# Side-chain replacements in a minibinder against YvbK

The target was the putative N-acetyltransferase YvbK from Alphaproteobacteria, or possibly one domain of it: MSVIIRRINDEDKEAVFQLLADRWAGPEMLLDGEIVDASSLPGYVAYAGNDLVGLVTLIKRESEWEILTLDSLSRWGGTGTLLLNAVVDEAKASGINRLTVRTSNDNLDAFRFYQRRGFRLERIAQGVIDAEREKKPEIPLRGDYGIEIRDEVLFARSL

The starting design was a minibinder of 63 residues: SLERDVEEFLEAARDFGGSREAQREMVRFLKRVAEKYGLPLTSEEYKKVKRRVMAHFPFPFPE

In silico complex, binder last:
């Protein structure tokens, strides 16, 4: 089955909303303590036939773009890579020098995915999640693979 | 009540075993309360609940 990648446009909005509703219980996401509506952001969609099977959304800053969400039904099977490649191609054509993405220290699958695709660890906010847990003790202590959730990690790819 | 359901979920959240598990449980809970209390995902009441719950998961899960 071939997957078609194209830029998000108005005809995709219902499908994008439904994907975000299914995977995130709505389009609202947290970024730096603020609510961002991911359904209103630029990005790319992936379709298998008429089925939306992937989505990447972007925060476009003056000299760098940040990947806010990257959703794929077959993350290990190449759809995430195709979406990322489209972002990279557009970023280069637009004169953008770098892409960034953030994750928590326990998300080793994201570490593997992004590092294999030219991203490098650039910054670690050590203990930022520990500090939040002091105020919100309900924040889980352990994350993926039994790793304590403590830090925010920023990956960057130079273009 | 909605408030009690949210408080019970947040209390239980301390025991989640991973970032992906936490995301799945959060999404499952939010969908469940939206259905239970008849809240459209576009309604302001639902959005307030989601924002409150998301505040206890302060890191992005970009996968």

The site on the target included a helix and loop bearing W24 and A25, an adjoining strand with E28, and a loop running from K136 to L141. Strands around L68 and R102 and the acidic residues D106 and D144 also lined it. The binder faced this surface with three helices, their connecting loops and a C-terminal tail.

All structures and binding effects described here were computed, and none was measured. Each variant was made from, and compared with, the baseline, meaning the best design up to that point. Replacements always refer to the binder.

1. Variant K50I had a far lower predicted affinity than the baseline. In helix 3, K50 had hydrogen-bonded to the backbone of target W24, A25, G26 and E28 and formed a salt bridge with that glutamate. The variant could not be placed reliably on the target. Isoleucine has neither a charge nor a side-chain hydrogen-bond donor, so it probably removed a polar anchor.

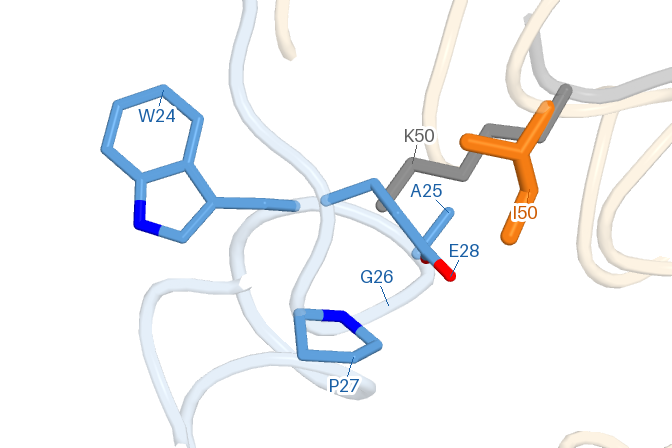
K50I beside target residues W24 to E28, with the old side chain in gray, the new one in orange and the target's residues in blue. In every panel, a dashed line is a polar contact in that particular model; the text goes by what most predictions agree on, which may be fewer bonds.

2. The V27I/Y46K/P58A variant was expected to bind much more weakly than the baseline. Binder V27 had rested against target R23, W24 and A25, binder Y46 had hydrogen-bonded to the backbone of target A25, and binder P58 had lain against target I139. No dependable model of the complex emerged. With helix 2, helix 3 and the tail altered together, the loss could not be assigned to one replacement.

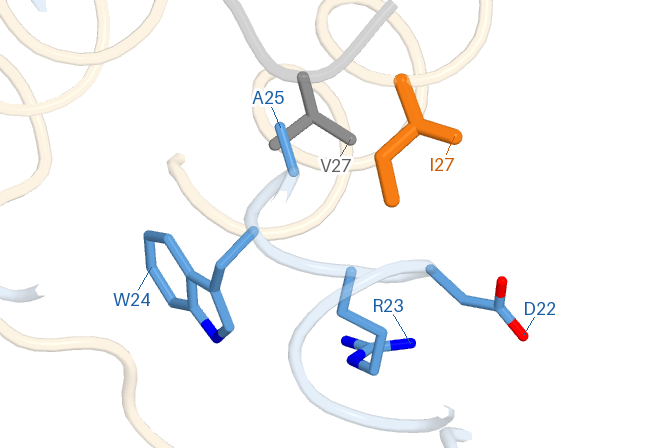
V27I beside target D22, R23, W24 and A25.

3. For binding to the target, R14L/V27K/P60A was predicted to be strongly detrimental. In the baseline, R14 of helix 1 contacted target E138, and P60 of the tail met target R102. The variant again had no trustworthy bound arrangement. Burying a lysine charge beside target W24 may have been costly, although the other replacements could also have been responsible.

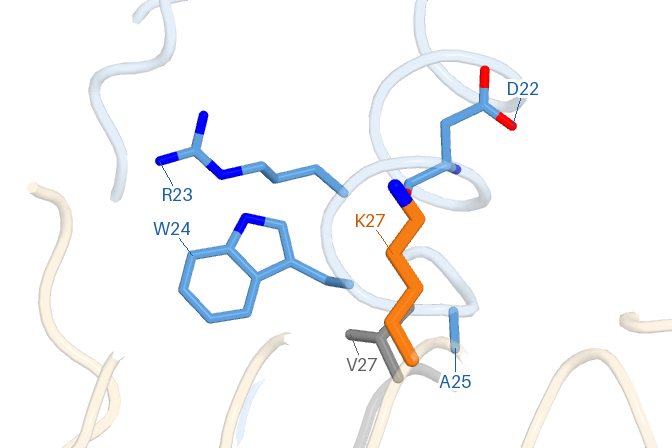
V27K beside target residues D22 to A25.

4. Variant E11Y/K50V had a far lower computed affinity than the baseline. Binder E11, in helix 1, had only grazed target E138, whereas valine removed the ammonium group of binder K50. The variant's position on the target was uncertain, but the resemblance to variant 1 made K50V the likelier cause. The starting design remained the baseline.

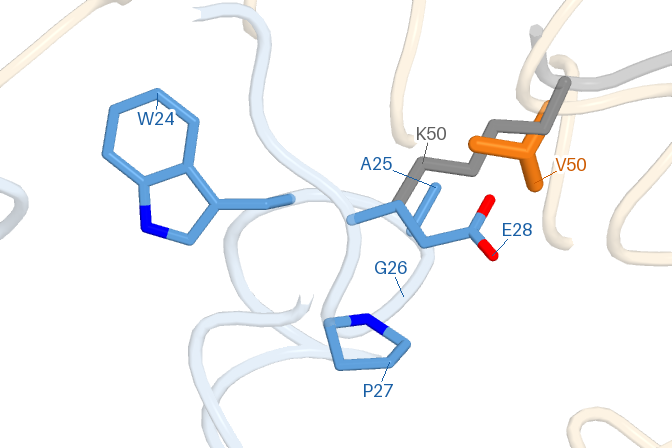
K50V beside target residues W24 to E28.

5. The S19R variant was expected to bind much more strongly, and it became the baseline. In helix 2, serine had hydrogen-bonded to target D106. Arginine kept the backbone hydrogen bond to target D144, formed salt bridges with target D106 and D144, hydrogen-bonded to target S104 and lay against target N107. Its long, positively charged side chain appeared well suited to this acidic patch. The gain came despite losses elsewhere, including the salt bridge from binder R20 to target D109.

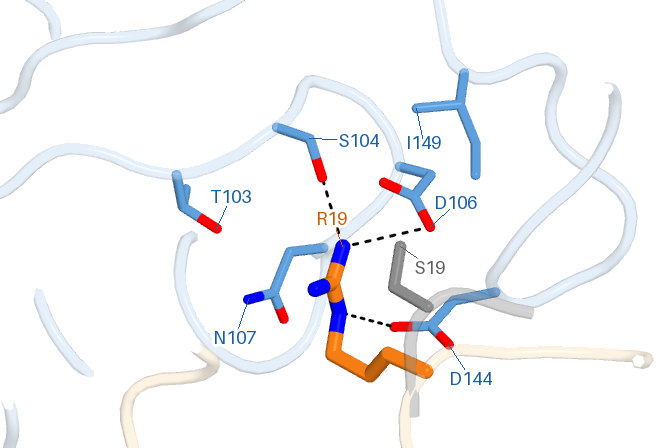
S19R among target S104, D106, N107 and D144.

6. For binding, Q23H/F61H was predicted to be beneficial, and both replacements were carried forward. In helix 2, H23 did what glutamine had done, hydrogen-bonding to the backbone of target R23 and leaning on target W24. In the tail, H61 gave up the phenylalanine's contact with target W24 and found no stable partner. Elsewhere, binder R14 and K31 gained hydrogen bonds to the target backbone, while binder K31 and K47 lost salt bridges. These contacts did not clearly explain the improvement.

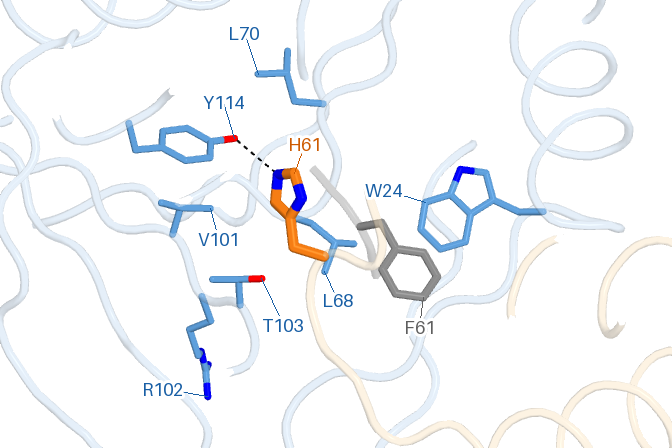
F61H near target W24, L68, L70 and V101 to T103.

7. Variant K50Y had a lower predicted affinity than the baseline. Tyrosine lay along target A25, G26 and E28 and still hydrogen-bonded to the backbone of the latter two, but the bond to target W24 and the salt bridge with target E28 disappeared. Binder R51 paired with that glutamate instead, apparently without making up the difference. The surviving hydrogen bonds may explain why tyrosine cost less than isoleucine had.

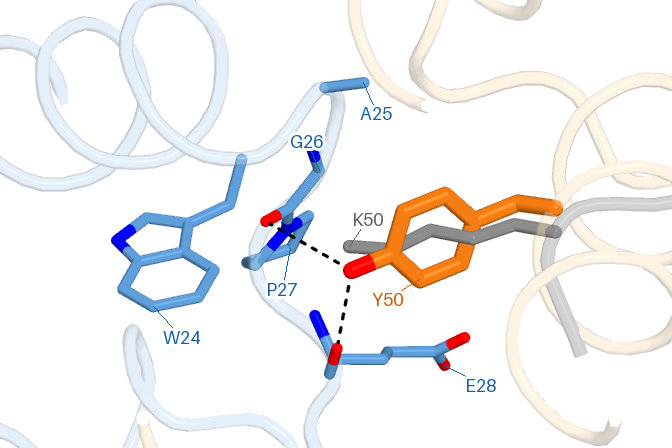
K50Y beside target residues W24 to E28.

8. The K47R/K50Y variant was expected to bind more weakly than the baseline. In helix 3, K47 had rested on target E28, which arginine scarcely reached. Binder Y50 again lacked the salt bridge, and it now hydrogen-bonded only to the backbone of target E28. An arginine one helical turn away thus seemed unable to stand in for binder K50.

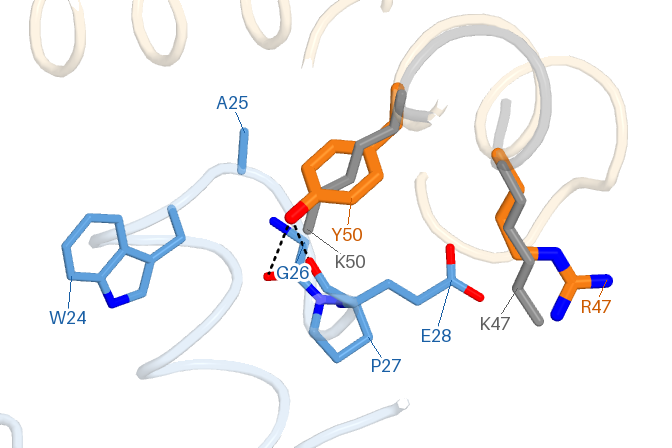
K47R and K50Y beside target residues W24 to E28.

9. For binding, E11R/P60L/E63A was computed to be beneficial, and all three replacements entered the baseline. The binder's terminal E63 had formed a salt bridge with target R23 but also sat near the like charge of target D71. Alanine settled against target I67 and T69, and its backbone hydrogen-bonded to target Y114 and the backbone of target L68. Binder H61 also gained contact with target R102, and binder M26 with target W24. Binder R11 and L60 made only marginal contact. Relief of repulsion and a closer fit of the tail were plausible causes, though removing the proline may also have freed the tail to move.

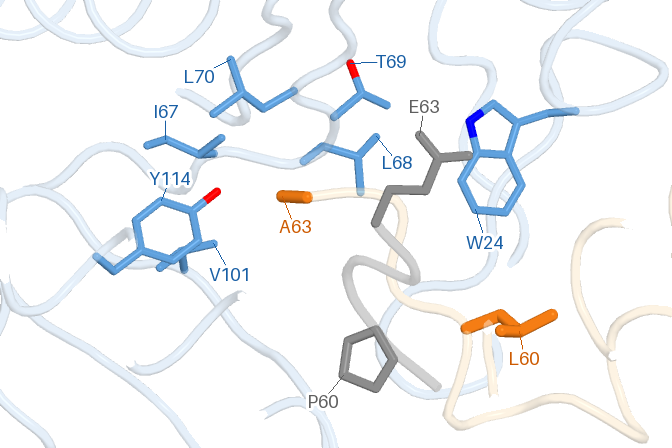
E63A and P60L near target W24, I67 to L70 and Y114, with the old binder laid onto the new pose.

10. Variant R14K/G18S/H56S had a predicted affinity similar to that of the baseline and was not kept. Binder K14 preserved the backbone hydrogen bond and contact with target E138. It lost the arginine's contacts with target P137 and L141, but also its unfavorable closeness to target R133. In helix 3, S56 traded contact with target K136 for a hydrogen bond to target E138, while binder loop position 18 stayed peripheral. Gains and losses may have cancelled.

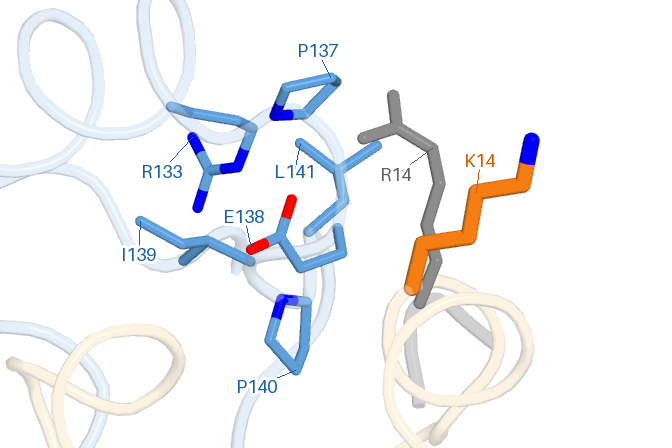
R14K beside target R133 and P137 to L141.

11. The R11V/A13S/A55P variant was expected to bind much more weakly than the baseline. Binder S13 moved against target E138, but V11 had no lasting contact and P55 lost the alanine's contact with target K136. The binder shifted on the target, separating its R14 from target E138 and breaking the backbone hydrogen bond from its R19 to target D144. Proline lacks the amide hydrogen needed within a helix, so distortion of helix 3 was a reasonable explanation, though not one tested alone.

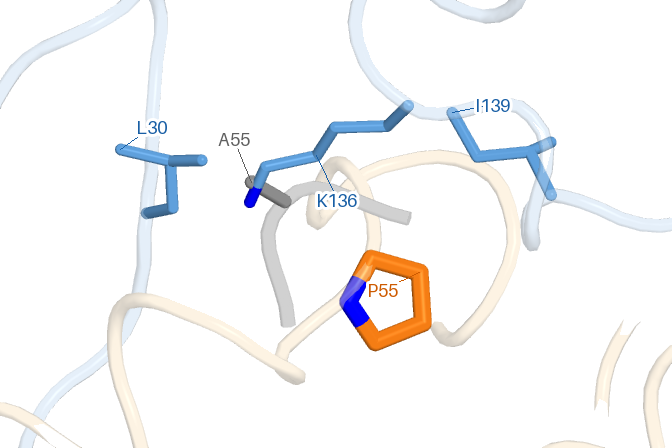
A55P near target L30, K136 and I139.

12. For binding, L10N/M26W/F57Y was predicted to be detrimental. In helix 1, asparagine largely lost the leucine's contact with target E138, and in the tail, tyrosine drew away from target P140. In helix 2, W26 still met target W24, as methionine had, while binder H61 lost contact with target S104. Looser nonpolar packing may have contributed, but the separate effects were unresolved.

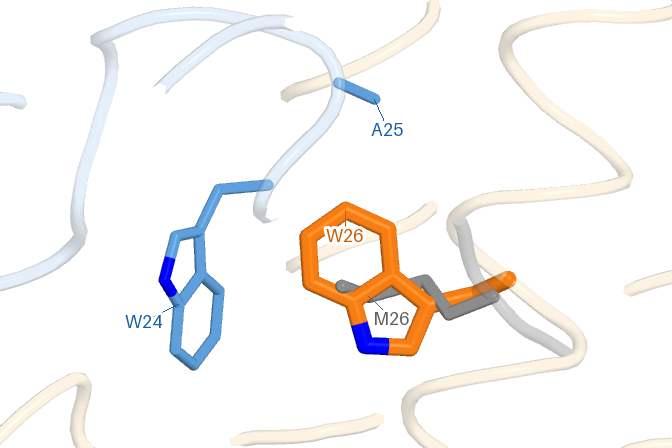
M26W beside target W24 and A25.

13. Variant F16L/F59Y had a computed affinity close to that of the baseline, which was retained. Binder loop position 16 only skimmed target R142 with either side chain, and binder Y59 covered target P140 and I149 just as phenylalanine had. The site therefore seemed to accommodate the extra hydroxyl group without benefiting from it. The backbone hydrogen bond between binder R14 and target E138 was lost with no evident net penalty.

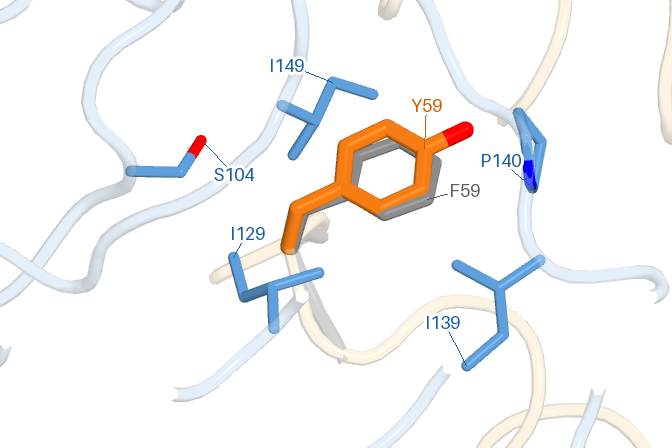
F59Y among target S104, I129, I139, P140 and I149.

14. The L41F/L60E variant was expected to bind more weakly than the baseline. In the loop before helix 3, F41 kept contact with target A21 and extended to target A25. Binder position 60 remained at the fringe of target W24, but its neighbor H61 lost a hydrogen bond to target E152, and binder A55 parted from target K136. A new negative charge may have unsettled the tail on this acidic surface, or the larger ring may have fitted poorly despite its added contact.

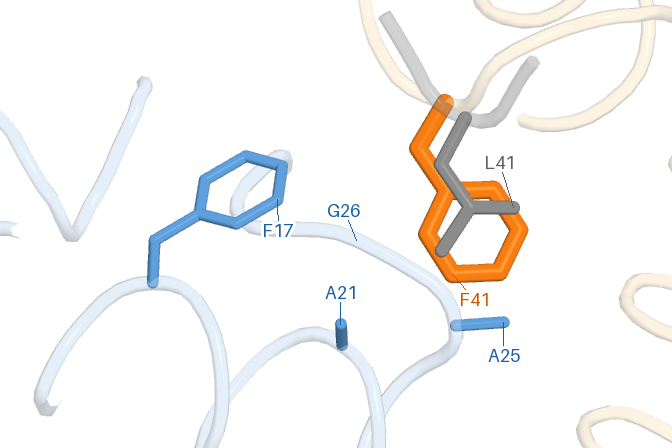
L41F beside target F17, A21, A25 and G26.

15. For binding, K31H was predicted to be neutral, and it was not adopted. In helix 2, lysine had lain against target D22 and hydrogen-bonded to its backbone. Histidine instead bonded to the backbone of target A21 and touched target A25. The exchange appeared to be even, suggesting that this position did not require lysine's charge.

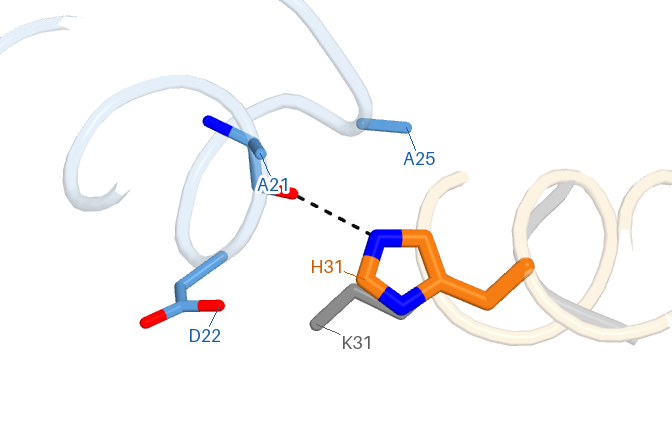
K31H beside target A21, D22 and A25.

16. Variant R14N/M26H had a lower predicted affinity than the baseline. Binder N14 retained only glancing contact with the target loop from P137 to L141, where arginine had both packed and formed hydrogen bonds. Binder H26 likewise lost most of the methionine's contact with target W24. Shorter reach at the first position, greater polarity at the second, or both could have accounted for the decline.

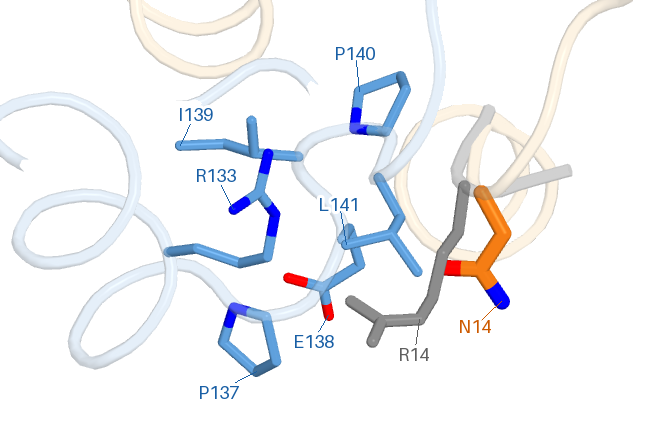
R14N beside target R133 and P137 to L141.

The best design overall was variant 9, which carried E11R/S19R/Q23H/P60L/F61H/E63A and was predicted to bind far more strongly than the starting design.

Its sequence was: SLERDVEEFLRAARDFGGRREAHREMVRFLKRVAEKYGLPLTSEEYKKVKRRVMAHFPFLHPA

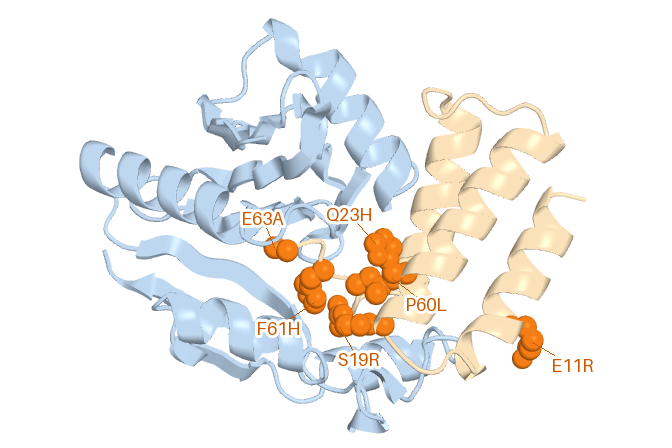
The whole final complex, with the target in pale blue, the binder in pale orange and the side chains that differ from the start as orange spheres.

The predictions favored long, positively charged side chains at two binder positions, each supported by single replacements. K50 joined the backbone of the target's W24 to E28 segment and paired with its glutamate, while R19 occupied the acidic patch at target D106 and D144. With less certainty, because the replacements came in groups, they favored a small, uncharged residue at binder position 63 against the target's L68 strand, histidines at binder positions 23 and 61, and arginine or lysine at binder position 14 beside target E138.

Around these polar contacts, the favored design kept nonpolar side chains: binder M26 and V27 against target W24, binder L10 against target E138, and binder F57 and F59 against target P140. Tyrosine at binder position 59 and histidine at 31 were tolerated. The predictions argued most clearly against exchanging K50 for an aliphatic or aromatic residue. More tentatively, they disfavored proline at binder position 55, a charge at 27, acidic residues in the tail, and small or polar substitutes at 10, 14 and 26.